# Designing a nanobody against a formylmethanofuran dehydrogenase subunit E domain

The target is a bacterial formylmethanofuran dehydrogenase subunit E domain-containing protein.

Target sequence: MRDPLAELLGALEPGGTFRYTYEDAVKLSGHSCPTVAGAYLMTAVALRALYPDGVGVRGEVEVAMGGPPDDGGTGPMAQVIALLTGAAPQTGFGGLMGKFRRKDLLTFDPALRGRVRFRRVDTGAAVEVTYSPASVPPAPEMSPLMVAVLGGRATAEEQRRFGALWQARVRDILTGDPARVVQVARAA

Starting nanobody, numbered sequentially rather than by an antibody scheme: QGQLVESGGGLVQPGGSLRLSCADAGDISLSLYLAWYRQAPGKERELVARINVLDIATYADFVKGRFTISRDNAKSTLYLQMNSLKPEDTAMYYCARRGLFSRSRGGFDYWGQGTRVTVSA

Predicted starting complex, target first:
């Protein structure tokens, strides 16, 4: 991603980019799970659609989350999306002399019913992305393993198996066919 | 709605190299994922390599590190670098694309006409 504010303030050379990886999203969130993976993948899909000929520009995308900030995974997804896009909620950077604002670029709109809308500020071009992690289901043994782990009854082997299966699903989401878990549509 | 056009096939000796290209008159960068498939005479079409929207590549087991899939969005081109070619790699090679805005759940929307690769002992 390019970042004009980072260029202005000397954190990037002119024409330089920030490279955000899935690991950066994990470091921000403190965990690797289908929610963090989904936020990373949804953002990649949206930016590909909005910037087909180039690299996306941080702070020049508005994001509307399709649920309230305290609903399930919406808040954690919003944090990852904010990291990647520079679209911050009301806690974000206020800007410099009416430029480079991060604040209020990310909002929560339950009327989108779980969709996430990404809009380019410069062109008004927009897409809506849906994430469906159930299309990559957990292994059948995950339910009993989770009960044992969370109940404090898991053996060391069961804890290792639980973690391995958890991360295998995350890998499948990230490395597989994106059409299994994301759908994208143009928006007005 | 681009048409996928493969090139770079030909006749090569065992151990040789070829680079296949796939160009799209539309915009190959507007893709969820891209792939190379091959079909030998009398055999079913089989996956060779796939690259997803995160630029993560997946290869068939028979590739064994010999082939590399890549893309150049600026040139709207998908590549397959094929090294250490063997007679069993002889096939018609096709590129395939899944569009970003496709409403179907899985599969490829567009296929090329193919380019022939012959590895002659």
């Amino acid at each position: 991603m390019r970042d004009p504010l980072a260029e202005l303030l000397g954190a990037l050379e002119p024409g330089g980019t920030f490279r955000y990886t899935y690991e950066d999203a994990v470091k921000l969130s403190g965990h690797s799970c289908p929610t963090v993976a989904g936020a990373y993948l949804m953002t990649a899909v949206a930016l590909r659609a909005l910037y087909p000929d180039g690299v996306g520009v941080r702070g020049e995308v508005e994001v509307a989350m399709g649920g309230p900030p305290d609903d399930g995974g919406t808040g954690p997804m919003a944090q990852v999306i904010a990291l990647l896009t520079g679209a911050a909620p009301q806690t974000g950077f206020g800007g410099l002399m009416g430029k480079f604002r991060r604040k209020d670029l990310l909002t929560f709109d339950p009327a989108l019913r779980g969709r996430v809308r990404f809009r380019r500020v410069d062109t008004g071009a927009a897409v809506e992305v849906t994430y469906s992690p159930a299309s990559v289901p957990p292994a059948p043994e995950m339910s009993p393993l989770m009960v044992a782990v969370l109940g404090g009854r898991a053996t060391a082997e069961e804890q290792r198996r639980f973690g391995a299966l958890w991360q295998a699903r995350v890998r499948d989401i990230l490395t597989g066919d994106p059409a299994r878990v994301v759908q994208v549509a143009r928006a007005a | 709605q681009g048409q996928l056009v493969e090139s770079g096939g030909g006749l090569v000796q065992p151990g040789g190299s070829l680079r296949l290209s796939c160009a799209d008159a539309g915009d190959i960068s507007l893709s969820l994922y891209l792939a190379w498939y091959r079909q030998a005479p009398g055999k079913e079409r089989e996956l060779v390599a796939r690259i997803n929207v995160l630029d993560i590549a997946t290869y068939a087991d028979f590739v064994k590190g010999r082939f590399t899939i890549s893309r150049d969005n600026a040139k709207s081109t998908l590549y397959l670098q094929m090294n250490s070619l063997k007679p069993e790699d002889t096939a018609m090679y096709y590129c395939a694309r899944r569009g970003l805005f496709s409403r179907s759940r899985g599969g490829f929307d567009y296929w090329g006409q193919g380019t022939r690769v012959t590895v002659s002992a």

None of these binders has been made or assayed, so every structure and outcome is a prediction.

## Contacts across the binding loops

Step 1 applies L32S+N52D+S104R to the nanobody. In CDR1, L32 rests against target V45, P178 and A179. In CDR2, N52 hydrogen-bonds to the backbone of target L174 and touches P178, while S104 in CDR3 grazes target Q183. Predicted affinity falls sharply, and the starting design remains the running best. The variant cannot be placed reliably on the target. Lost nonpolar contact or a poorly placed charge could be responsible, but their effects cannot be separated here.

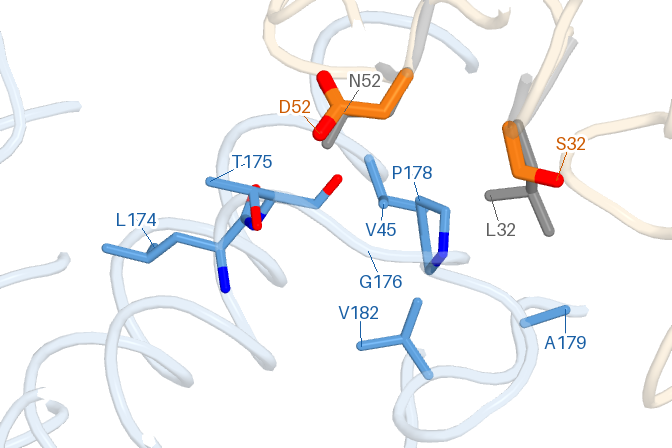
N52D and L32S, overlaid on the earlier design's pose, with old side chains gray, new ones orange and target residues, including V45, L174 and P178, blue. Here and below, any dashes link polar atoms that lie close in one sampled model; the text goes by what most predictions agree on, which may be fewer bonds.

Step 2 tries L100F+F101L+S102N in CDR3. Binder L100 lies against target R48 and A49, F101 covers the target's strand residues V127, V184, A185 and R186, and S102 skims target Q183. The variant ranks far worse and is dropped. It has no dependable pose, which suggests that leucine and phenylalanine may not be interchangeable here, although S102N could also contribute.

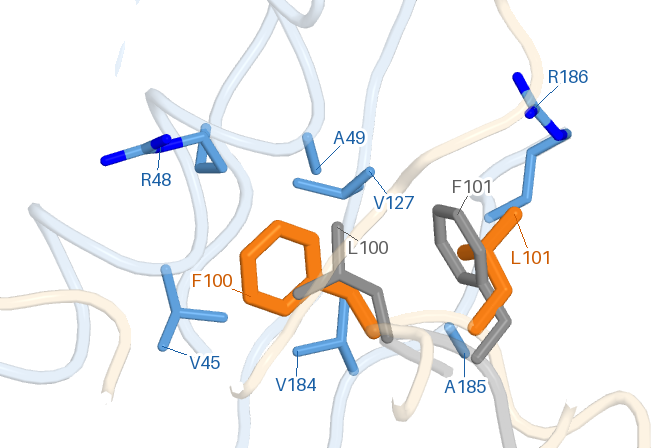
L100F and F101L beside target R48, A49, V127 and V184 to R186.

Step 3 combines V53I+R98K+F101G. Binder V53 touches target V45, R48 and P178, and its backbone hydrogen-bonds to R48. Binder R98 just reaches target A179, and F101 lies on the target's strands. By the model, this design is much less likely to bind, so it is discarded. No trustworthy binding mode emerges. Removing the F101 ring is a plausible cause, though no mutation is tested alone.

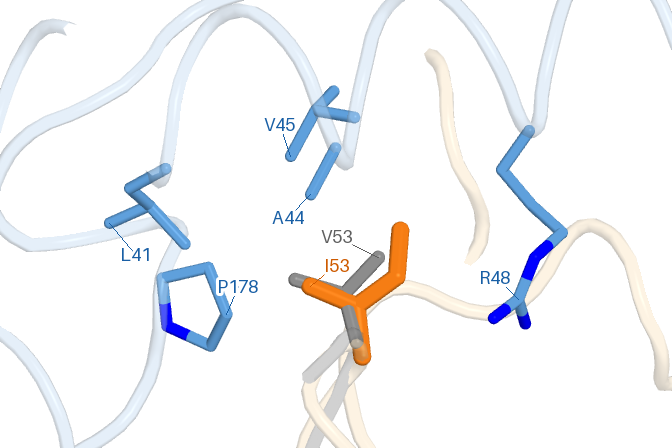
V53I among target V45, R48 and P178.

## Around target D177

Step 4 makes the single mutation Y33L. The binder's tyrosine hydrogen-bonds to target D177 and leans on both D177 and P178. The modelled interface improves, and Y33L enters the running best. Leucine keeps only the packing against D177, so the contacts alone do not explain the gain. Perhaps the smaller side chain leaves its neighbors more room to approach the aspartate.

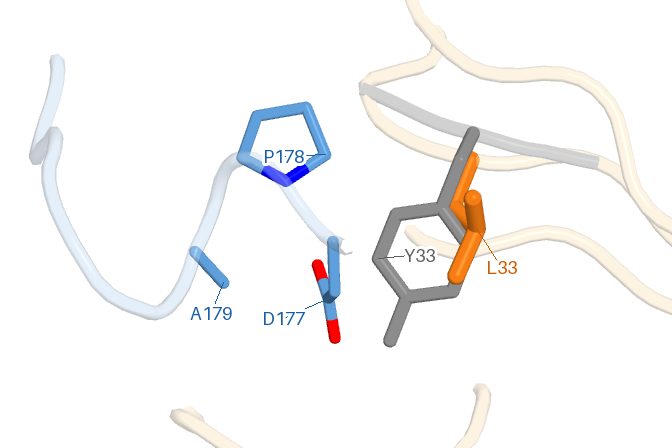
Y33L next to target D177, P178 and A179.

Step 5 introduces R98K alone. In the running best, binder R98 now forms a salt bridge with target D177 and contacts A179. Predicted affinity rises, and R98K is carried forward with Y33L. Lysine preserves both interactions and also packs against D177, although the backbone of binder V53 loses its hydrogen bond to target R48. The slimmer cation probably fits more closely beside the aspartate.

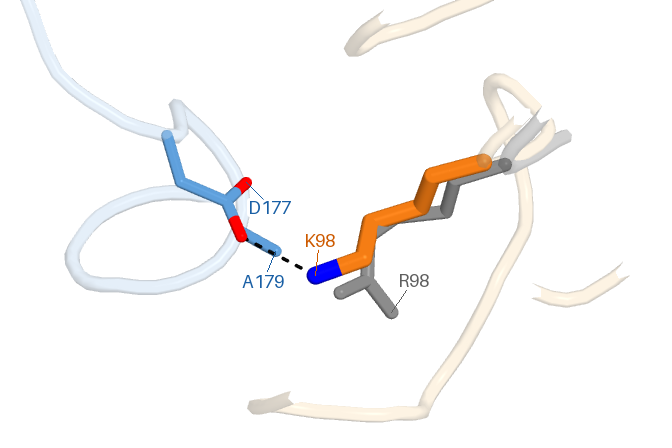
R98K with target D177 and A179.

## Target Q183 and the helix bearing V45

Step 6 makes the same exchange elsewhere in CDR3 with R103K, where the arginine only brushes target Q183. The mutation is predicted to be harmless but brings no gain, and it is not kept. Lysine makes the same faint contact, as might be expected at the rim of an interface.

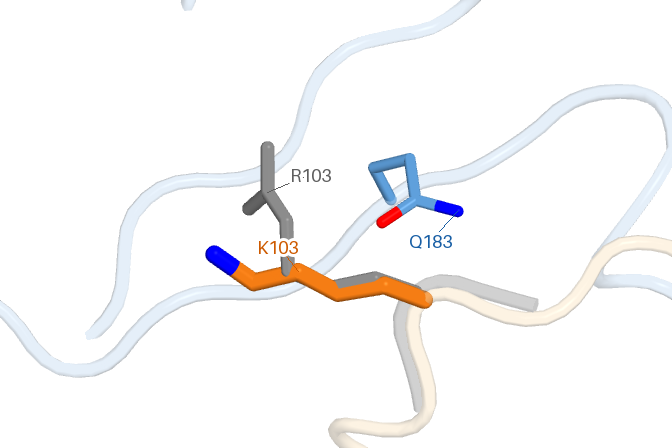
R103K near target Q183.

Step 7 tests L100E, replacing a binder leucine that sits on target V45, R48 and A49. The modelled interface deteriorates badly, so leucine stays. Glutamate leaves this helix and only grazes target V184 and R186, and binder K98 loses contact with target A179. New hydrogen bonds from binder S29, N52 and V53 do not compensate. Despite the charge on target R48, the patch seems to call for a nonpolar partner: the stem of an arginine is itself a packing surface.

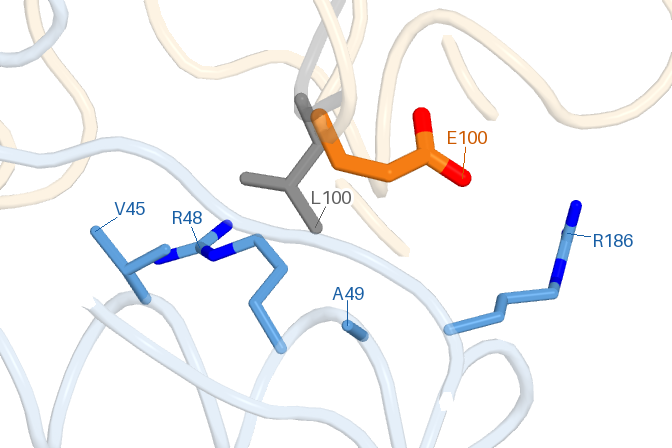
L100E with target V45, R48, A49 and R186.

Step 8 brings V53E to the same helix, where the binder's valine touches target V45 along with nearby P178. Predicted affinity falls steeply, and the mutation is rejected. Glutamate keeps those contacts, reaches target L41 and restores the backbone hydrogen bond to R48, but binder K98 loses its packing and salt bridge with target D177. A charge among nonpolar side chains, together with that loss, probably costs more than the added contacts return.

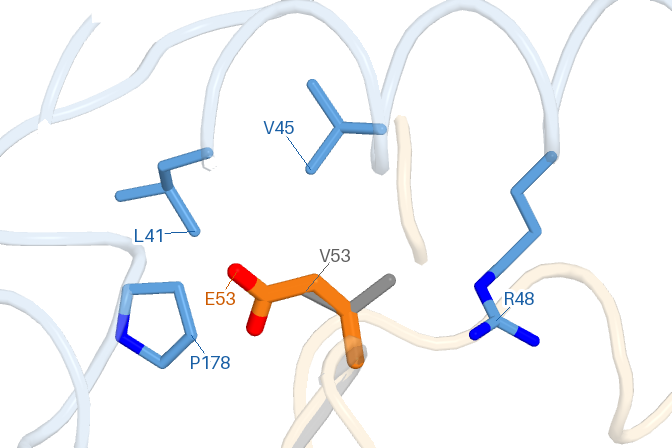
V53E amid target L41, V45, R48 and P178.

## The target segment from L174 to R180

Step 9 examines R105K. The binder's arginine hydrogen-bonds to the backbone of target A179 and R180. The design ranks about the same, leaving the running best unchanged. Lysine gives up those bonds and merely skims target D177 and A179, so the bonds appear to contribute little.

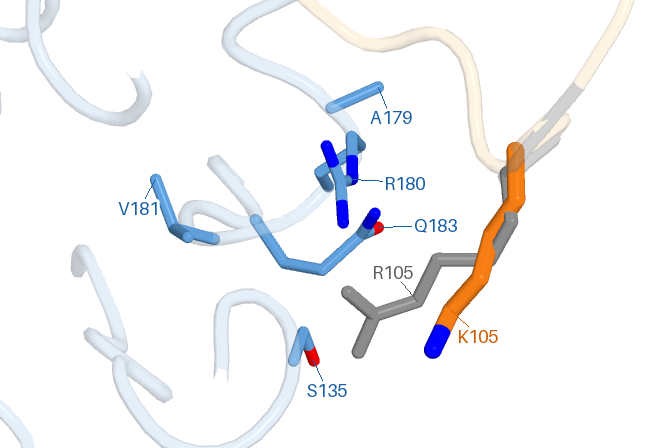
R105K near target A179, R180 and Q183.

Step 10 applies L32V+N52W+L54I. Binder L32 contacts target V45, P178 and A179. Binder N52 bonds to the backbone of target L174 and G176 and touches P178, and binder L54 nestles against target Y40, L41 and L174. The combination is predicted to be very harmful and is set aside. V32 retains only target P178, I54 loses target L41, and W52 bonds to the backbone of target T175 and G176 while resting on T175. Neighboring contacts shift too, with binder L33 leaving target D177. The altered shapes may disturb a close fit, but no single mutation can be blamed.

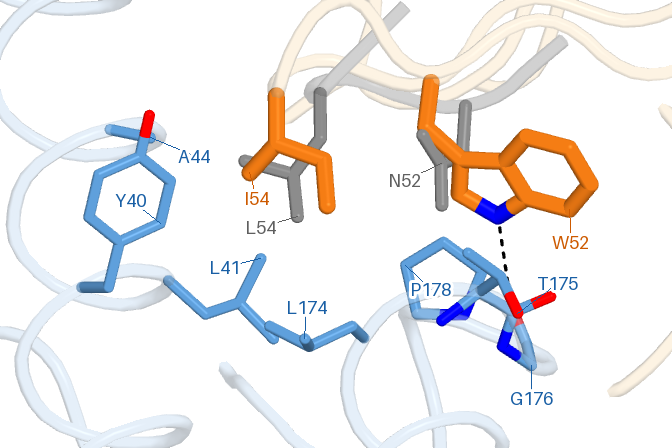
N52W and L54I with target Y40, L41, L174 to G176 and P178.

Step 11 reverses a charge with K98E. The binder's lysine forms the salt bridge to target D177 and lies against D177 and A179. The model finds this variant far less likely to bind, and K98 is retained. Its pose is too uncertain for contacts to be read, but the likely cause is that attraction to the aspartate becomes repulsion.

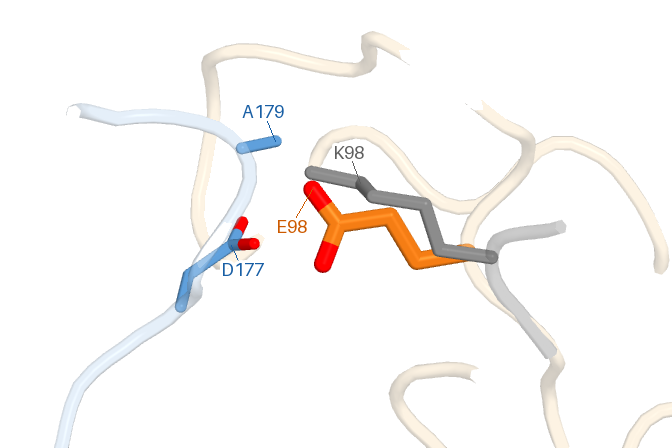
K98E, overlaid on the earlier design's pose, beside target D177 and A179.

## CDR2 between the target helices

Step 12 combines L30I+L54G+S102T. Binder L30 touches target P52, L54 meets target Y40, L41 and L174, and S102 brushes target Q183. Predicted affinity holds roughly level, and the mutations are not adopted. I30 still touches target P52, T102 remains peripheral, and the G54 backbone hydrogen-bonds to target Y40. Binder S29 and R50 gain hydrogen bonds, while L32 loses target V45 and P178. The new polar contacts may offset the lost packing.

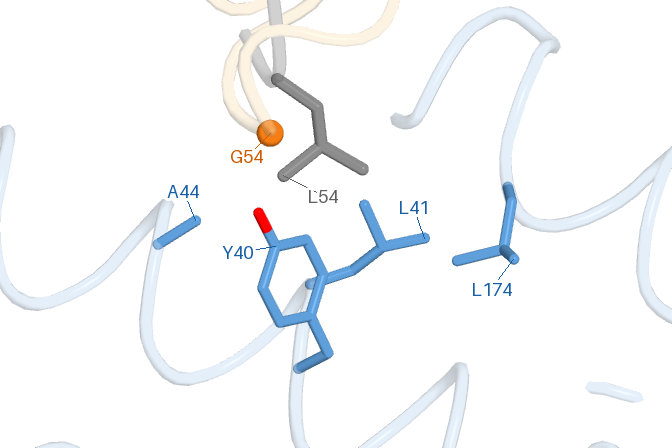
L54G with target Y40, L41, A44 and L174.

Step 13 changes that leucine alone with L54Y, again facing target Y40, L41 and L174. This variant ranks much worse, so L54 stays. Tyrosine keeps the leucine's partners and adds target A44, but binder V53 loses target P178, and binder K98 loses its salt bridge and packing with target D177. The larger ring seems to fit only by displacing other parts of the nanobody.

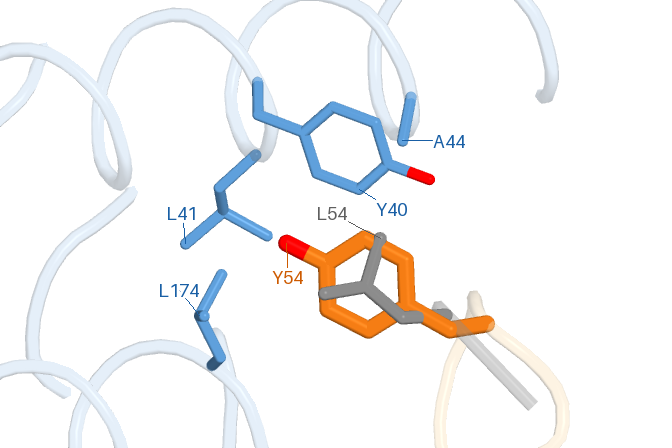
L54Y beside target Y40, L41, A44 and L174.

Step 14 isolates N52D from step 1. The binder's asparagine bonds to the backbone of target L174 and G176 and rests on P178. The modelled interface deteriorates severely, and the running best stands. Aspartate still touches P178 but makes neither hydrogen bond, and binder L32, L33 and R50 also lose contacts. The probable reason is that an amide can donate hydrogen bonds to backbone carbonyls, whereas a carboxylate cannot. Nearby target D177 may also repel the new charge.

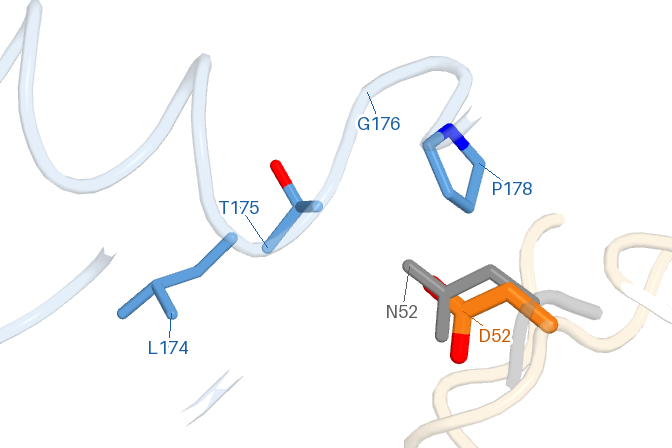
N52D with target L174, T175, G176 and P178.

Step 15 tries V53I+S104N+G106D. Binder V53 contacts target V45 and P178, S104 grazes target A179, and G106 has no consistent partner. Predicted affinity rises, and all three mutations join the running best. I53 packs against target V45 and R48, binder L30 also reaches R48, and binder R71 no longer sits close to that like charge. N104 and D106 gain no contacts. A better fit around target R48 is a reasonable inference, but V53I cannot take sole credit. Its presence here with K98 does point toward F101G as the liability in step 3.

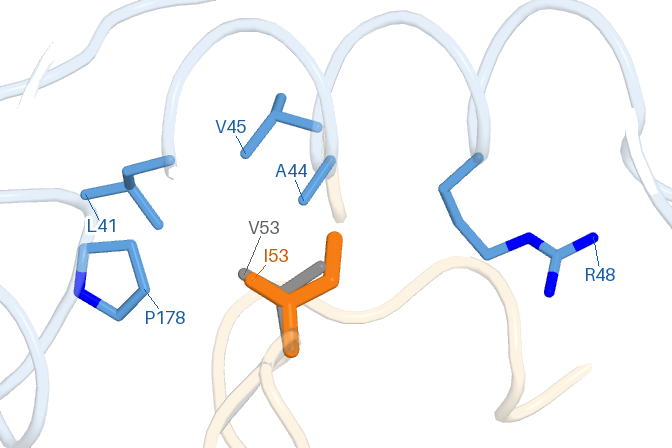
V53I beside target L41, A44, V45, R48 and P178.

## The whole interface

The best design overall carries Y33L+V53I+R98K+S104N+G106D. It ranks far better than the starting nanobody, and its interface is modelled with confidence.

Final sequence: QGQLVESGGGLVQPGGSLRLSCADAGDISLSLLLAWYRQAPGKERELVARINILDIATYADFVKGRFTISRDNAKSTLYLQMNSLKPEDTAMYYCARKGLFSRNRDGFDYWGQGTRVTVSA

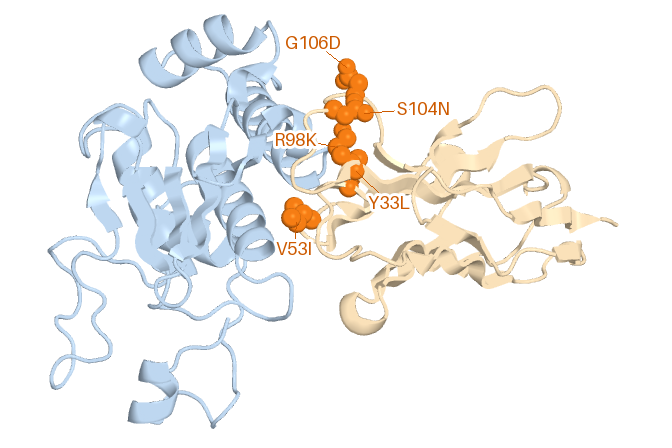
The final complex, with the target pale blue, the binder pale orange and side chains that differ from the start shown as orange spheres.

The predictions favor a binder that covers the target helix around V45, R48 and A49 with nonpolar side chains, here L30, L32, I53 and L100, and lays F101 across the adjacent strands. The case for binder L32 and F101 rests on their contacts and on combined mutations. Beside target D177, the model prefers leucine to tyrosine at binder position 33 and a positive charge at 98, with lysine ahead of arginine. At binder position 52, it favors asparagine, a compact hydrogen-bond donor to the target backbone.

The changes to avoid are acidic residues at binder positions 52, 53, 98 and 100, and a ring as bulky as tyrosine at 54, where leucine fits and glycine is tolerated in one combination. Binder positions 103 and 105 accept either arginine or lysine. Extra contacts alone are a poor guide to predicted affinity, especially when they come at the cost of the salt bridge between binder K98 and target D177.